Minibinder variants against a bacterial DUF3127 domain-containing protein

The target is a bacterial DUF3127 domain-containing protein, possibly a single domain of it.

Target sequence: MEVQGKIKMIGETETVGNNGFRKRDVVVTTEEQYPQHISVQFVQDKTDLLNNYQVGQDVKVSINLRGREWTSPQGETKYFNTIQGWRIESVQANAPQGQTPPPQAFEPATDLNEEDHDDLPF

The site spans several strands and their neighbouring loops. On the strands the target offers aromatic Trp70 and Phe80, basic Lys23, Arg66 and Arg68, and polar Gln41, Asn81 and Thr82. Its loops add the stretch from Val16 to Phe21, along with Gln44 and Pro73.

The binder is a helical minibinder of 87 residues, starting from this sequence: SRKMLMKLVLKVFYKQYNELEAFLEEFIDKRGGKVSEKQEEDFLMDLLDYMMGKVKKADKNLSKKDLKIVKEMLIMILRAFIRDGLQ

Modelled complex:
């Protein structure tokens, strides 16, 4: 499964503790009629795969969709979804100059999810 | 109170859930899906250290007594989390 598009943002590597766990996010904007901004998570040694890439590059990111049901010891059940990256590669762009933007309608540039909803019930 | 500490711990756990899941999946994958009891316990201690850091960041005024209780709560939650993921 792959996400293809232009890098919109590359996060910093977050490290916790000495030689602890590492994570790094990249946002790829799909090049389709209604662009989607897909946040992909890289962890541990795979965070280094992003070192050779920059905002604005055309890439193909290999991903896994991860989903889990979690029931706490207190009986509360939640569902979690993650887009996890394991490979990134450059794509030779065949995009024409002056690419036409999506015509109408769905506006992905609008803040679709609007809030920083790291953790709503908290 | 203990009730308030559990709310804090769960809040931080849920905030970090996607990272914890990614770490667990990589841990399992690197071992071909075969995880010994020792490997499981070592991983639990690694996640515990990670999560203790996140809780301390979320509430910098926790006493040493409170942190001991938080650690106990995290061990219970993370063990259940890991074992659920190994199924």
């Amino acid at each position: 499964m792959e996400v293809q598009g232009k890098i919109k943002m590359i996060g910093e590597t977050e490290t916790v503790g000495n030689n602890g766990f590492r994570k790094r996010d990249v946002v790829v904007t799909t090049e389709e009629q209604y662009p989607q901004h897909i946040s992909v998570q890289f962890v541990q040694d795979k965070t280094d795969l992003l070192n050779n890439y920059q905002v604005g590059q055309d890439v193909k990111v290999s991903i896994n969709l991860r989903g889990r049901e979690w029931t706490s010891p207190q009986g509360e059940t939640k569902y979690f979804n993650t887009i996890q990256g394991w490979r990134i590669e450059s794509v030779q762009a065949n995009a024409p100059q002056g690419q036409t933007p999506p015509p109408q309608a769905f506006e992905p540039a609008t803040d679709l999810n609007e809030e920083d909803h790291d953790d709503l019930p908290f | 109170s203990r009730k308030m500490l559990m709310k804090l711990v769960l809040k931080v756990f849920y905030k970090q859930y996607n990272e914890l899941e990614a770490f667990l999946e990589e841990f399992i994958d690197k071992r071909g899906g075969k995880v010994s009891e020792k490997q499981e316990e070592d991983f639990l201690m690694d996640l515990l250290d990670y999560m203790m850091g996140k809780v301390k960041k979320a509430d910098k005024n926790l006493s040493k007594k409170d942190l001991k209780i938080v650690k106990e709560m995290l061990i219970m939650i993370l063990r259940a989390f890991i074992r659920d993921g190994l199924q």

All structures here are predicted, and every binding outcome is computed from them rather than measured. Each trial edits the best design so far and is compared with it.

Trial 1 is variant p.Asn18Asp/p.Asp84Lys, scored against the target: a predicted loss in affinity. It adds a negative charge to helix 1 and reverses one on helix 3. Neither the starting design nor this variant has a reliable placement on the target, so contacts cannot explain the loss. The edits are dropped.

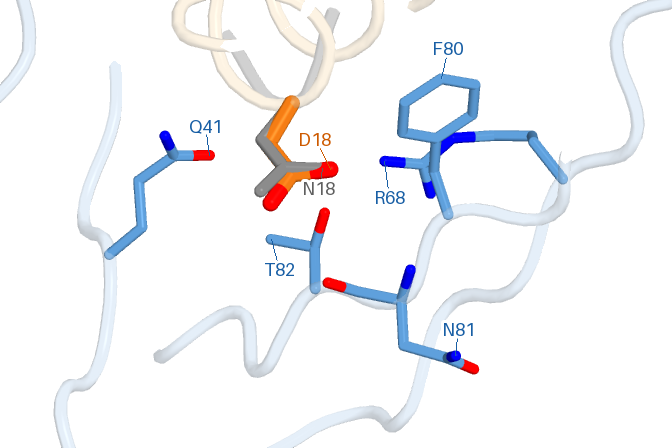
Binder edit p.Asn18Asp with target Gln41, Arg68, Phe80, Asn81 and Thr82, showing the old side chain in gray, the new one in orange and target residues in blue. Throughout, dashed lines are the polar contacts of just the one model drawn; the text follows the consensus of the predictions, so the two can differ.

Trial 2 makes p.Lys11Arg/p.Lys15Asn, which in silico should leave affinity about the same. On helix 1, one positive charge is preserved and another removed. The binder's position remains uncertain, and the starting design stays.

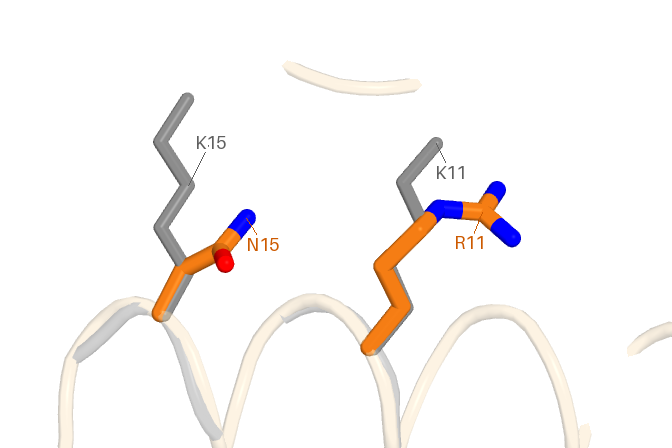
Binder edits p.Lys11Arg/p.Lys15Asn, with the old binder laid onto the new pose and no target residue near enough to draw.

In trial 3, p.Phe23Glu/p.Phe81Arg appears detrimental to predicted binding. Aromatic rings on helices 1 and 3 give way to charged side chains. Losing hydrophobic surface may be the cost, though there is no dependable pose to check this against. Neither edit is kept.

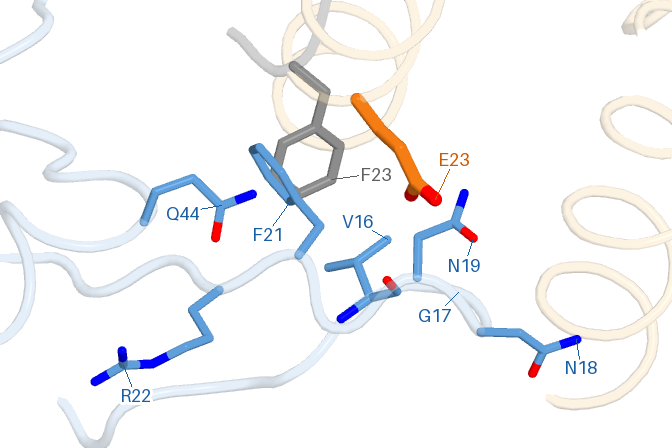
Binder edit p.Phe23Glu with target residues including Val16, Gly17, Asn19 and Phe21.

Trial 4 is variant p.Phe43Pro/p.Asp46Leu, scored against the target: essentially no change in predicted affinity. Both edits sit in helix 2. Proline usually disrupts a helix, but with neither design convincingly docked, the tie says little about tolerance. The starting design stays.

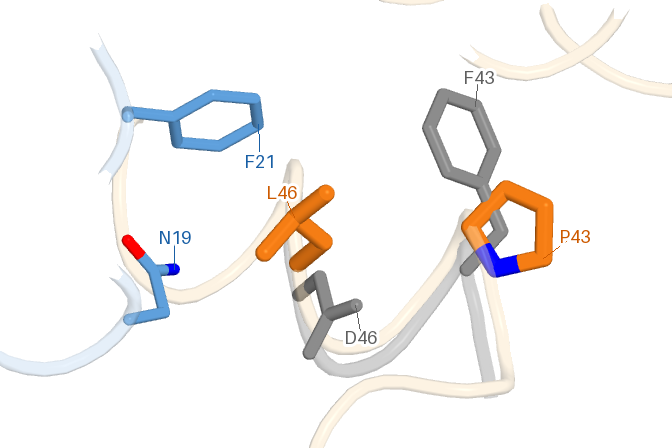
Binder edits p.Phe43Pro/p.Asp46Leu with target Asn19 and Phe21.

Trial 5 makes p.Leu24Ser, which in silico should not appreciably alter affinity. A hydrophobic side chain on helix 1 becomes small and polar, and the binding mode is still unresolved. The edit is set aside.

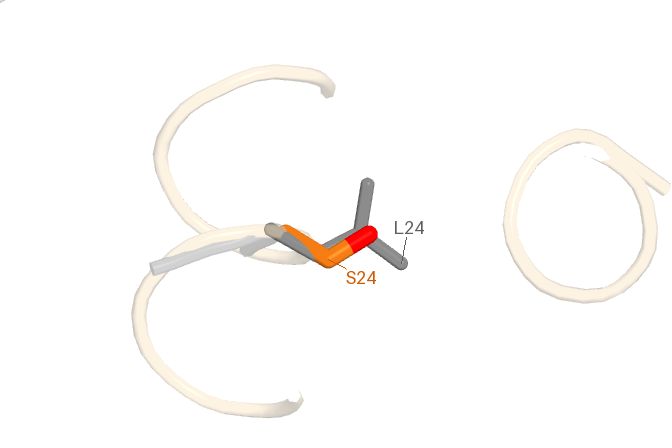
Binder edit p.Leu24Ser, with the old binder superposed on the new pose and no target residue close enough to show.

In trial 6, p.Lys15His/p.Gly85Trp appears inconsequential for predicted binding. Replacing a lysine on helix 1 and adding a bulky ring to helix 3 yields no trustworthy contacts, and neither edit is retained.

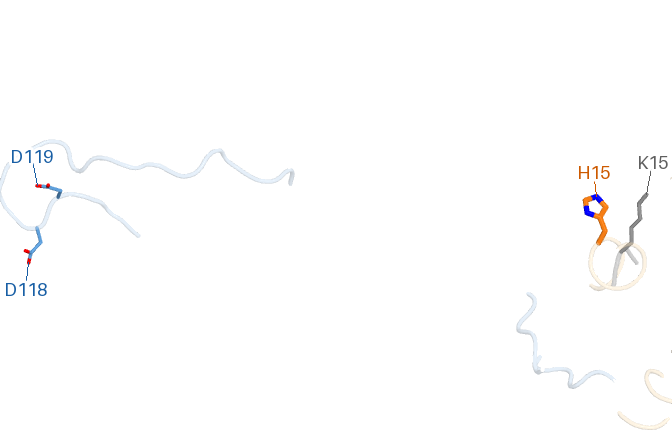
Binder edit p.Lys15His with target Asp118 and Asp119.

Trial 7 is variant p.Glu19Ile, scored against the target: a large predicted gain in affinity. The binder now takes a defined position, with Ile19 on helix 1 resting against target Glu14, Val16 and Lys23. A branched hydrocarbon plausibly suits the valine and the aliphatic stems of the two charged residues, whereas glutamate would have to shed water beside another acid. This single edit makes the new best design so far.

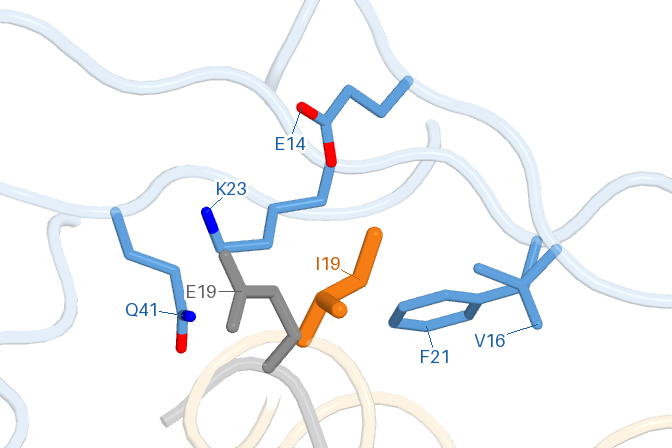
Binder edit p.Glu19Ile with target Glu14, Val16, Phe21, Lys23 and Gln41.

Trial 8 makes p.Asn18Glu/p.Asp84Ile, which in silico should lower affinity. Binder Asn18 touches and hydrogen-bonds to target Thr82, while glutamate keeps only the backbone hydrogen bond to target Gln41. On helix 3, position 84 trades a salt bridge with target Arg68 for packing against target Trp70. Binder Asp46 also leaves target Gly17. Either lost polar link could contribute, and both edits are dropped.

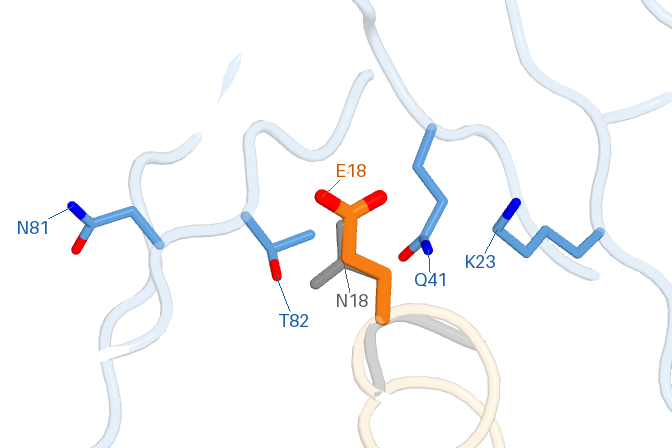
Binder edit p.Asn18Glu with target Lys23, Gln41, Asn81 and Thr82.

In trial 9, p.Phe23Tyr appears inconsequential for predicted binding. The ring still lies against target Val16, Gly17 and Phe21, and tyrosine adds a hydrogen bond to target Asn19. Binder Glu21 gains contact with target Arg68, and binder Asp46 bonds to the backbone of target Asn18. The additions bring no clear benefit, so the edit is not kept.

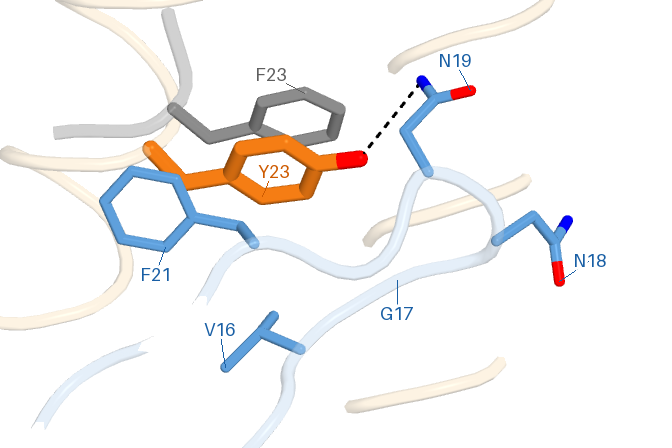
Binder edit p.Phe23Tyr with target Val16, Gly17, Asn18, Asn19 and Phe21.

Trial 10 is variant p.Glu21Asp/p.Glu26Asp, scored against the target: a predicted gain in affinity. Both helix 1 acids become one carbon shorter. Where binder Glu21 only grazes target Arg68, Asp21 forms salt bridges with target Arg66 and Arg68. Position 26 keeps its packing against target Phe21 and Gln44 and its hydrogen bond to the latter. A closer polar fit at the arginines is a possible reason, although the edits are not tested separately. Both are carried forward.

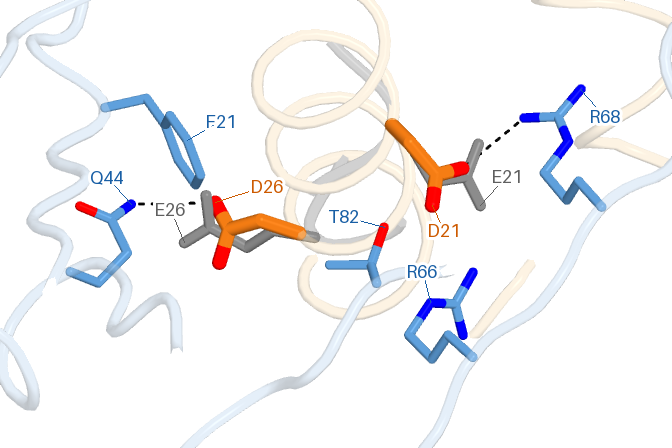
Binder edits p.Glu21Asp/p.Glu26Asp with target Phe21, Gln44, Arg66, Arg68 and Thr82.

Trial 11 makes p.Asn18Leu/p.Ala22Gly, which in silico should lower affinity sharply. Leucine touches target Thr82 and makes a backbone hydrogen bond to target Gln41, but its side chain cannot replace asparagine's bond to that threonine. Glycine gives up alanine's contact with target Phe21 and may loosen helix 1. The binder shifts: its Ile19 leaves target Glu14 and Val16, and its Phe23 moves off target Gly17 and onto target Arg22, Val43 and Gln44. Either edit could be responsible, and both are dropped.

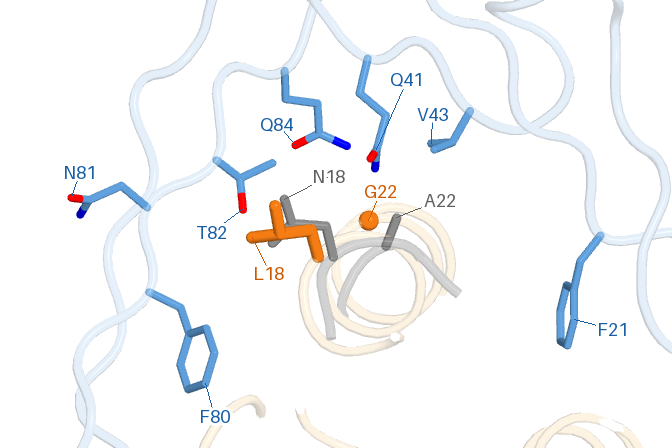
Binder edits p.Asn18Leu/p.Ala22Gly with target residues including Phe21, Gln41, Val43 and Thr82.

In trial 12, p.Leu24Gln appears inconsequential for predicted binding. Leucine only brushes target Arg68, while glutamine hydrogen-bonds to it. The new bond may do little more than replace bonds to water. The best design so far is unchanged.

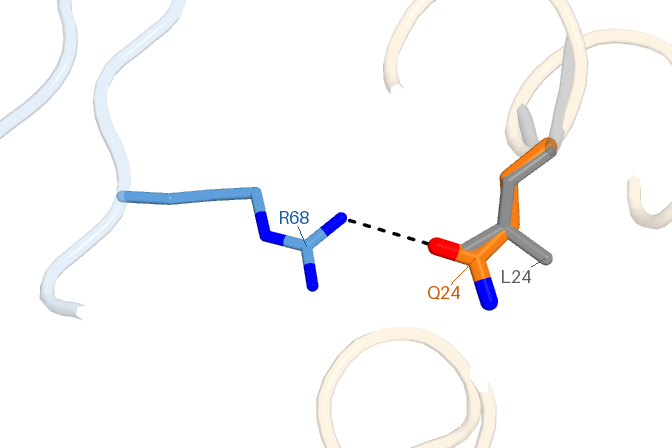
Binder edit p.Leu24Gln with target Arg68.

Trial 13 is variant p.Tyr17Phe/p.Phe23Tyr, scored against the target: a predicted gain in affinity. Position 17 on helix 1 loses its hydrogen bond to target Arg68, still lies against that arginine and target Phe80, and now reaches target Trp70. Binder Tyr23 adds packing and a hydrogen bond to target Asn19. Binder Asn18 gains a bond to the backbone of target Asn81, and binder Asp46 gains bonds to target Asn19 and the backbone of target Asn18. Since p.Phe23Tyr alone is neutral in trial 9, a plain phenyl ring among the target's aromatics may be what helps, but the background differs and the edits may cooperate. Both are carried forward.

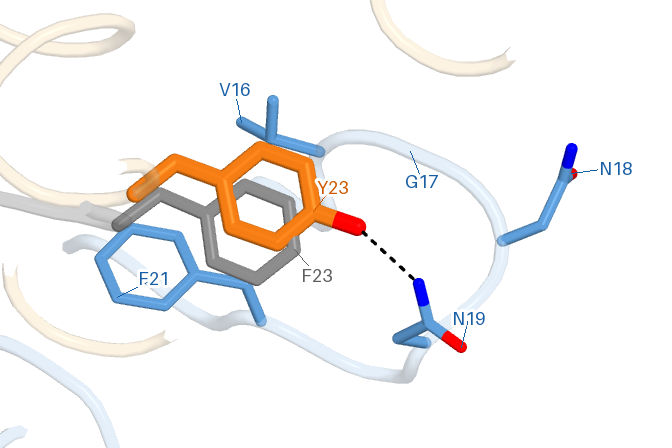
Binder edit p.Phe23Tyr beside target Val16, Gly17, Asn18, Asn19 and Phe21.

Trial 14 makes p.Asp21Gln/p.Asp26Glu, which in silico should leave affinity about the same. Binder Gln21 replaces the salt bridges with a hydrogen bond to target Arg68, and position 26 keeps its partners. Binder Tyr23 and Asp46 lose their bonds to target Asn19, while binder Ile77 meets target Pro73. The tie suggests that a neutral polar group can serve at position 21. Neither edit is kept.

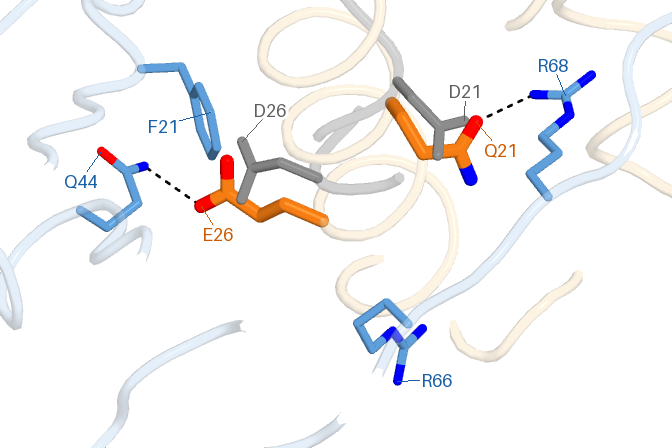
Binder edits p.Asp21Gln/p.Asp26Glu with target Phe21, Gln44, Arg66 and Arg68.

In trial 15, p.Phe13Asp/p.Asn18His appears detrimental to predicted binding. Binder Phe13 on helix 1 leans on target Trp70, which aspartate scarcely reaches. Histidine keeps the bond to the backbone of target Asn81 and touches target Phe80 and Thr82, but lacks the hydrogen bond to the threonine. Lost aromatic packing, lost hydrogen bonding or both may account for the decline. The edits are dropped.

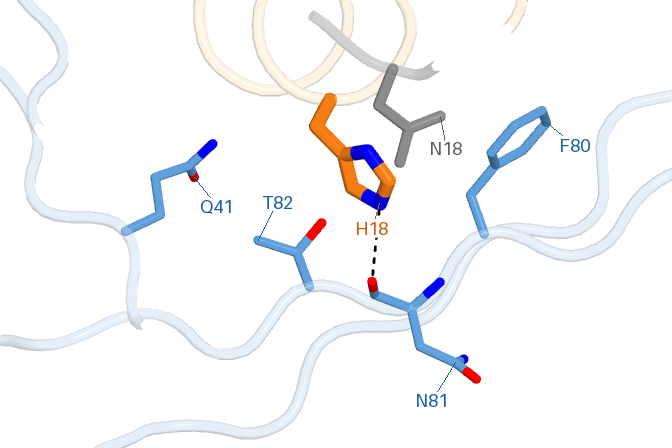
Binder edit p.Asn18His with target Gln41, Phe80, Asn81 and Thr82.

Trial 16 is variant p.Tyr14Ile/p.Glu25Lys, scored against the target: essentially no change in predicted affinity. On helix 1, isoleucine preserves tyrosine's packing against target Lys78 and Phe80 and adds target Trp70. Lysine puts a positive charge near target Arg68, and binder positions 21 and 25 both lose their salt bridges to target Arg66. New packing, including binder Leu10 against target Trp70 and Pro73, may offset the poorer charge match. The edits are set aside.

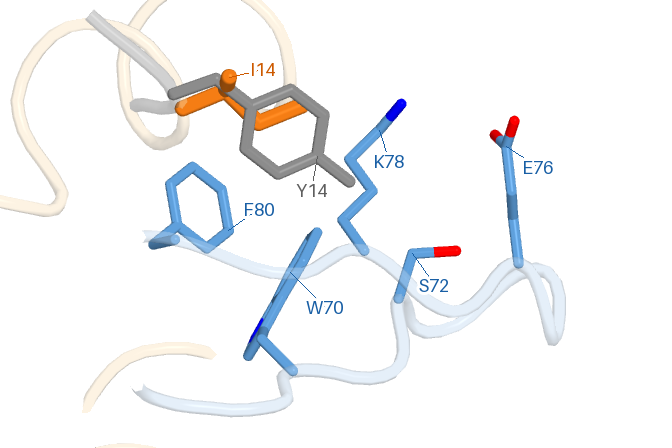
Binder edit p.Tyr14Ile with target Trp70, Ser72, Glu76, Lys78 and Phe80.

Trial 17 makes p.Phe17Trp/p.Ala22Asp, which in silico should lower affinity. Tryptophan has the same partners as phenylalanine, and aspartate stays against target Phe21 while adding contact with target Val43 and a salt bridge to target Arg66. However, binder Asn18 loses its bond to the backbone of target Asn81, binder Asp21 its packing against target Arg68, and binder Asp46 its bond to target Asn19. The larger side chains may disturb their neighbours' fit. Neither is retained.

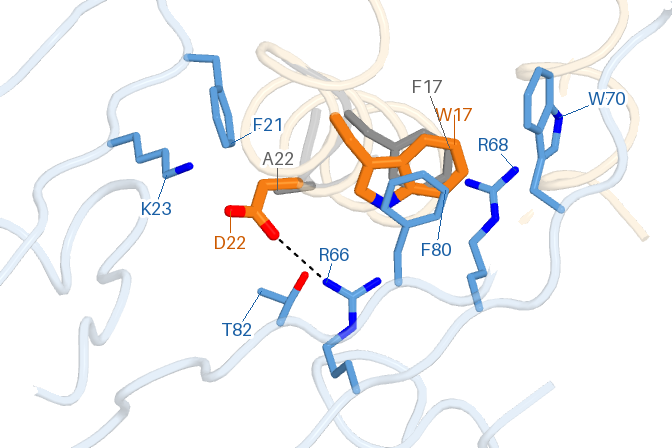
Binder edits p.Phe17Trp/p.Ala22Asp with target residues including Phe21, Arg66, Arg68, Trp70 and Phe80.

In trial 18, p.Ala80Lys/p.Gly85Ala appears beneficial to predicted binding. On helix 3, Ala80 touches only target Pro73, whereas lysine extends along target Trp70, Ser72 and Pro73 and hydrogen-bonds to the backbone of target Thr71. Binder Ile77 gains contact with target Pro73, and binder Asp84 exchanges its salt bridge to target Arg68 for a hydrogen bond to target Trp70. Position 85 hardly meets the target in either form. Lysine's reach and alanine's preference for helices could each help, and both edits are kept.

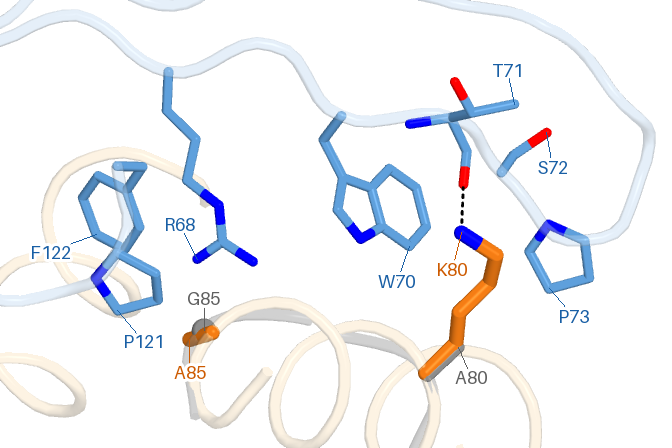
Binder edits p.Ala80Lys/p.Gly85Ala, with the old binder laid onto the new pose, beside target residues including Arg68, Trp70, Thr71, Ser72 and Pro73.

The best design overall is that of trial 18, which carries p.Tyr17Phe/p.Glu19Ile/p.Glu21Asp/p.Phe23Tyr/p.Glu26Asp/p.Ala80Lys/p.Gly85Ala. It ranks far above the start in predicted binding, and its interface is modelled with confidence.

Final sequence: SRKMLMKLVLKVFYKQFNILDAYLEDFIDKRGGKVSEKQEEDFLMDLLDYMMGKVKKADKNLSKKDLKIVKEMLIMILRKFIRDALQ

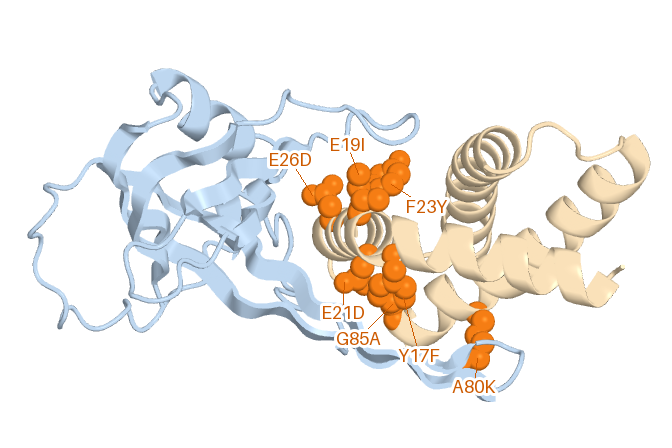
The whole final complex, with the target in pale blue, the binder in pale orange and side chains that differ from the start as orange spheres.

The predictions favor an interface built mainly on binder helix 1. The clearest preference is for hydrophobic isoleucine over glutamate at position 19, against target Val16 and Lys23. Binder Phe13, Tyr14 and Phe17 together cover target Trp70 and Phe80, and isoleucine seems tolerable at 14. Asparagine is favored at binder position 18, where it bonds to target Thr82 and the backbone of target Asn81, and alanine at 22, against target Phe21. Binder Asp21 and Glu25 pair with target Arg68 and Arg66 respectively, though neither charge appears indispensable, and either acid at 26 reaches target Gln44.

On the flanks, the predictions favor an aromatic ring at binder position 23, which joins binder Asp46 against the target loop around Gly17 and Asn19. On helix 3 they favor Lys80, tested together with Ala85, lying along target Trp70 to Pro73 with support from binder Met76, Ile77, Phe81 and Asp84. They disfavor replacing binder Asn18 or Asp84, putting glycine or aspartate at 22, enlarging 17 to tryptophan, and swapping the rings at 13, 23 or 81 for charges. Each of these cautions comes from paired edits, and those for 23 and 81 from a binder without a settled pose.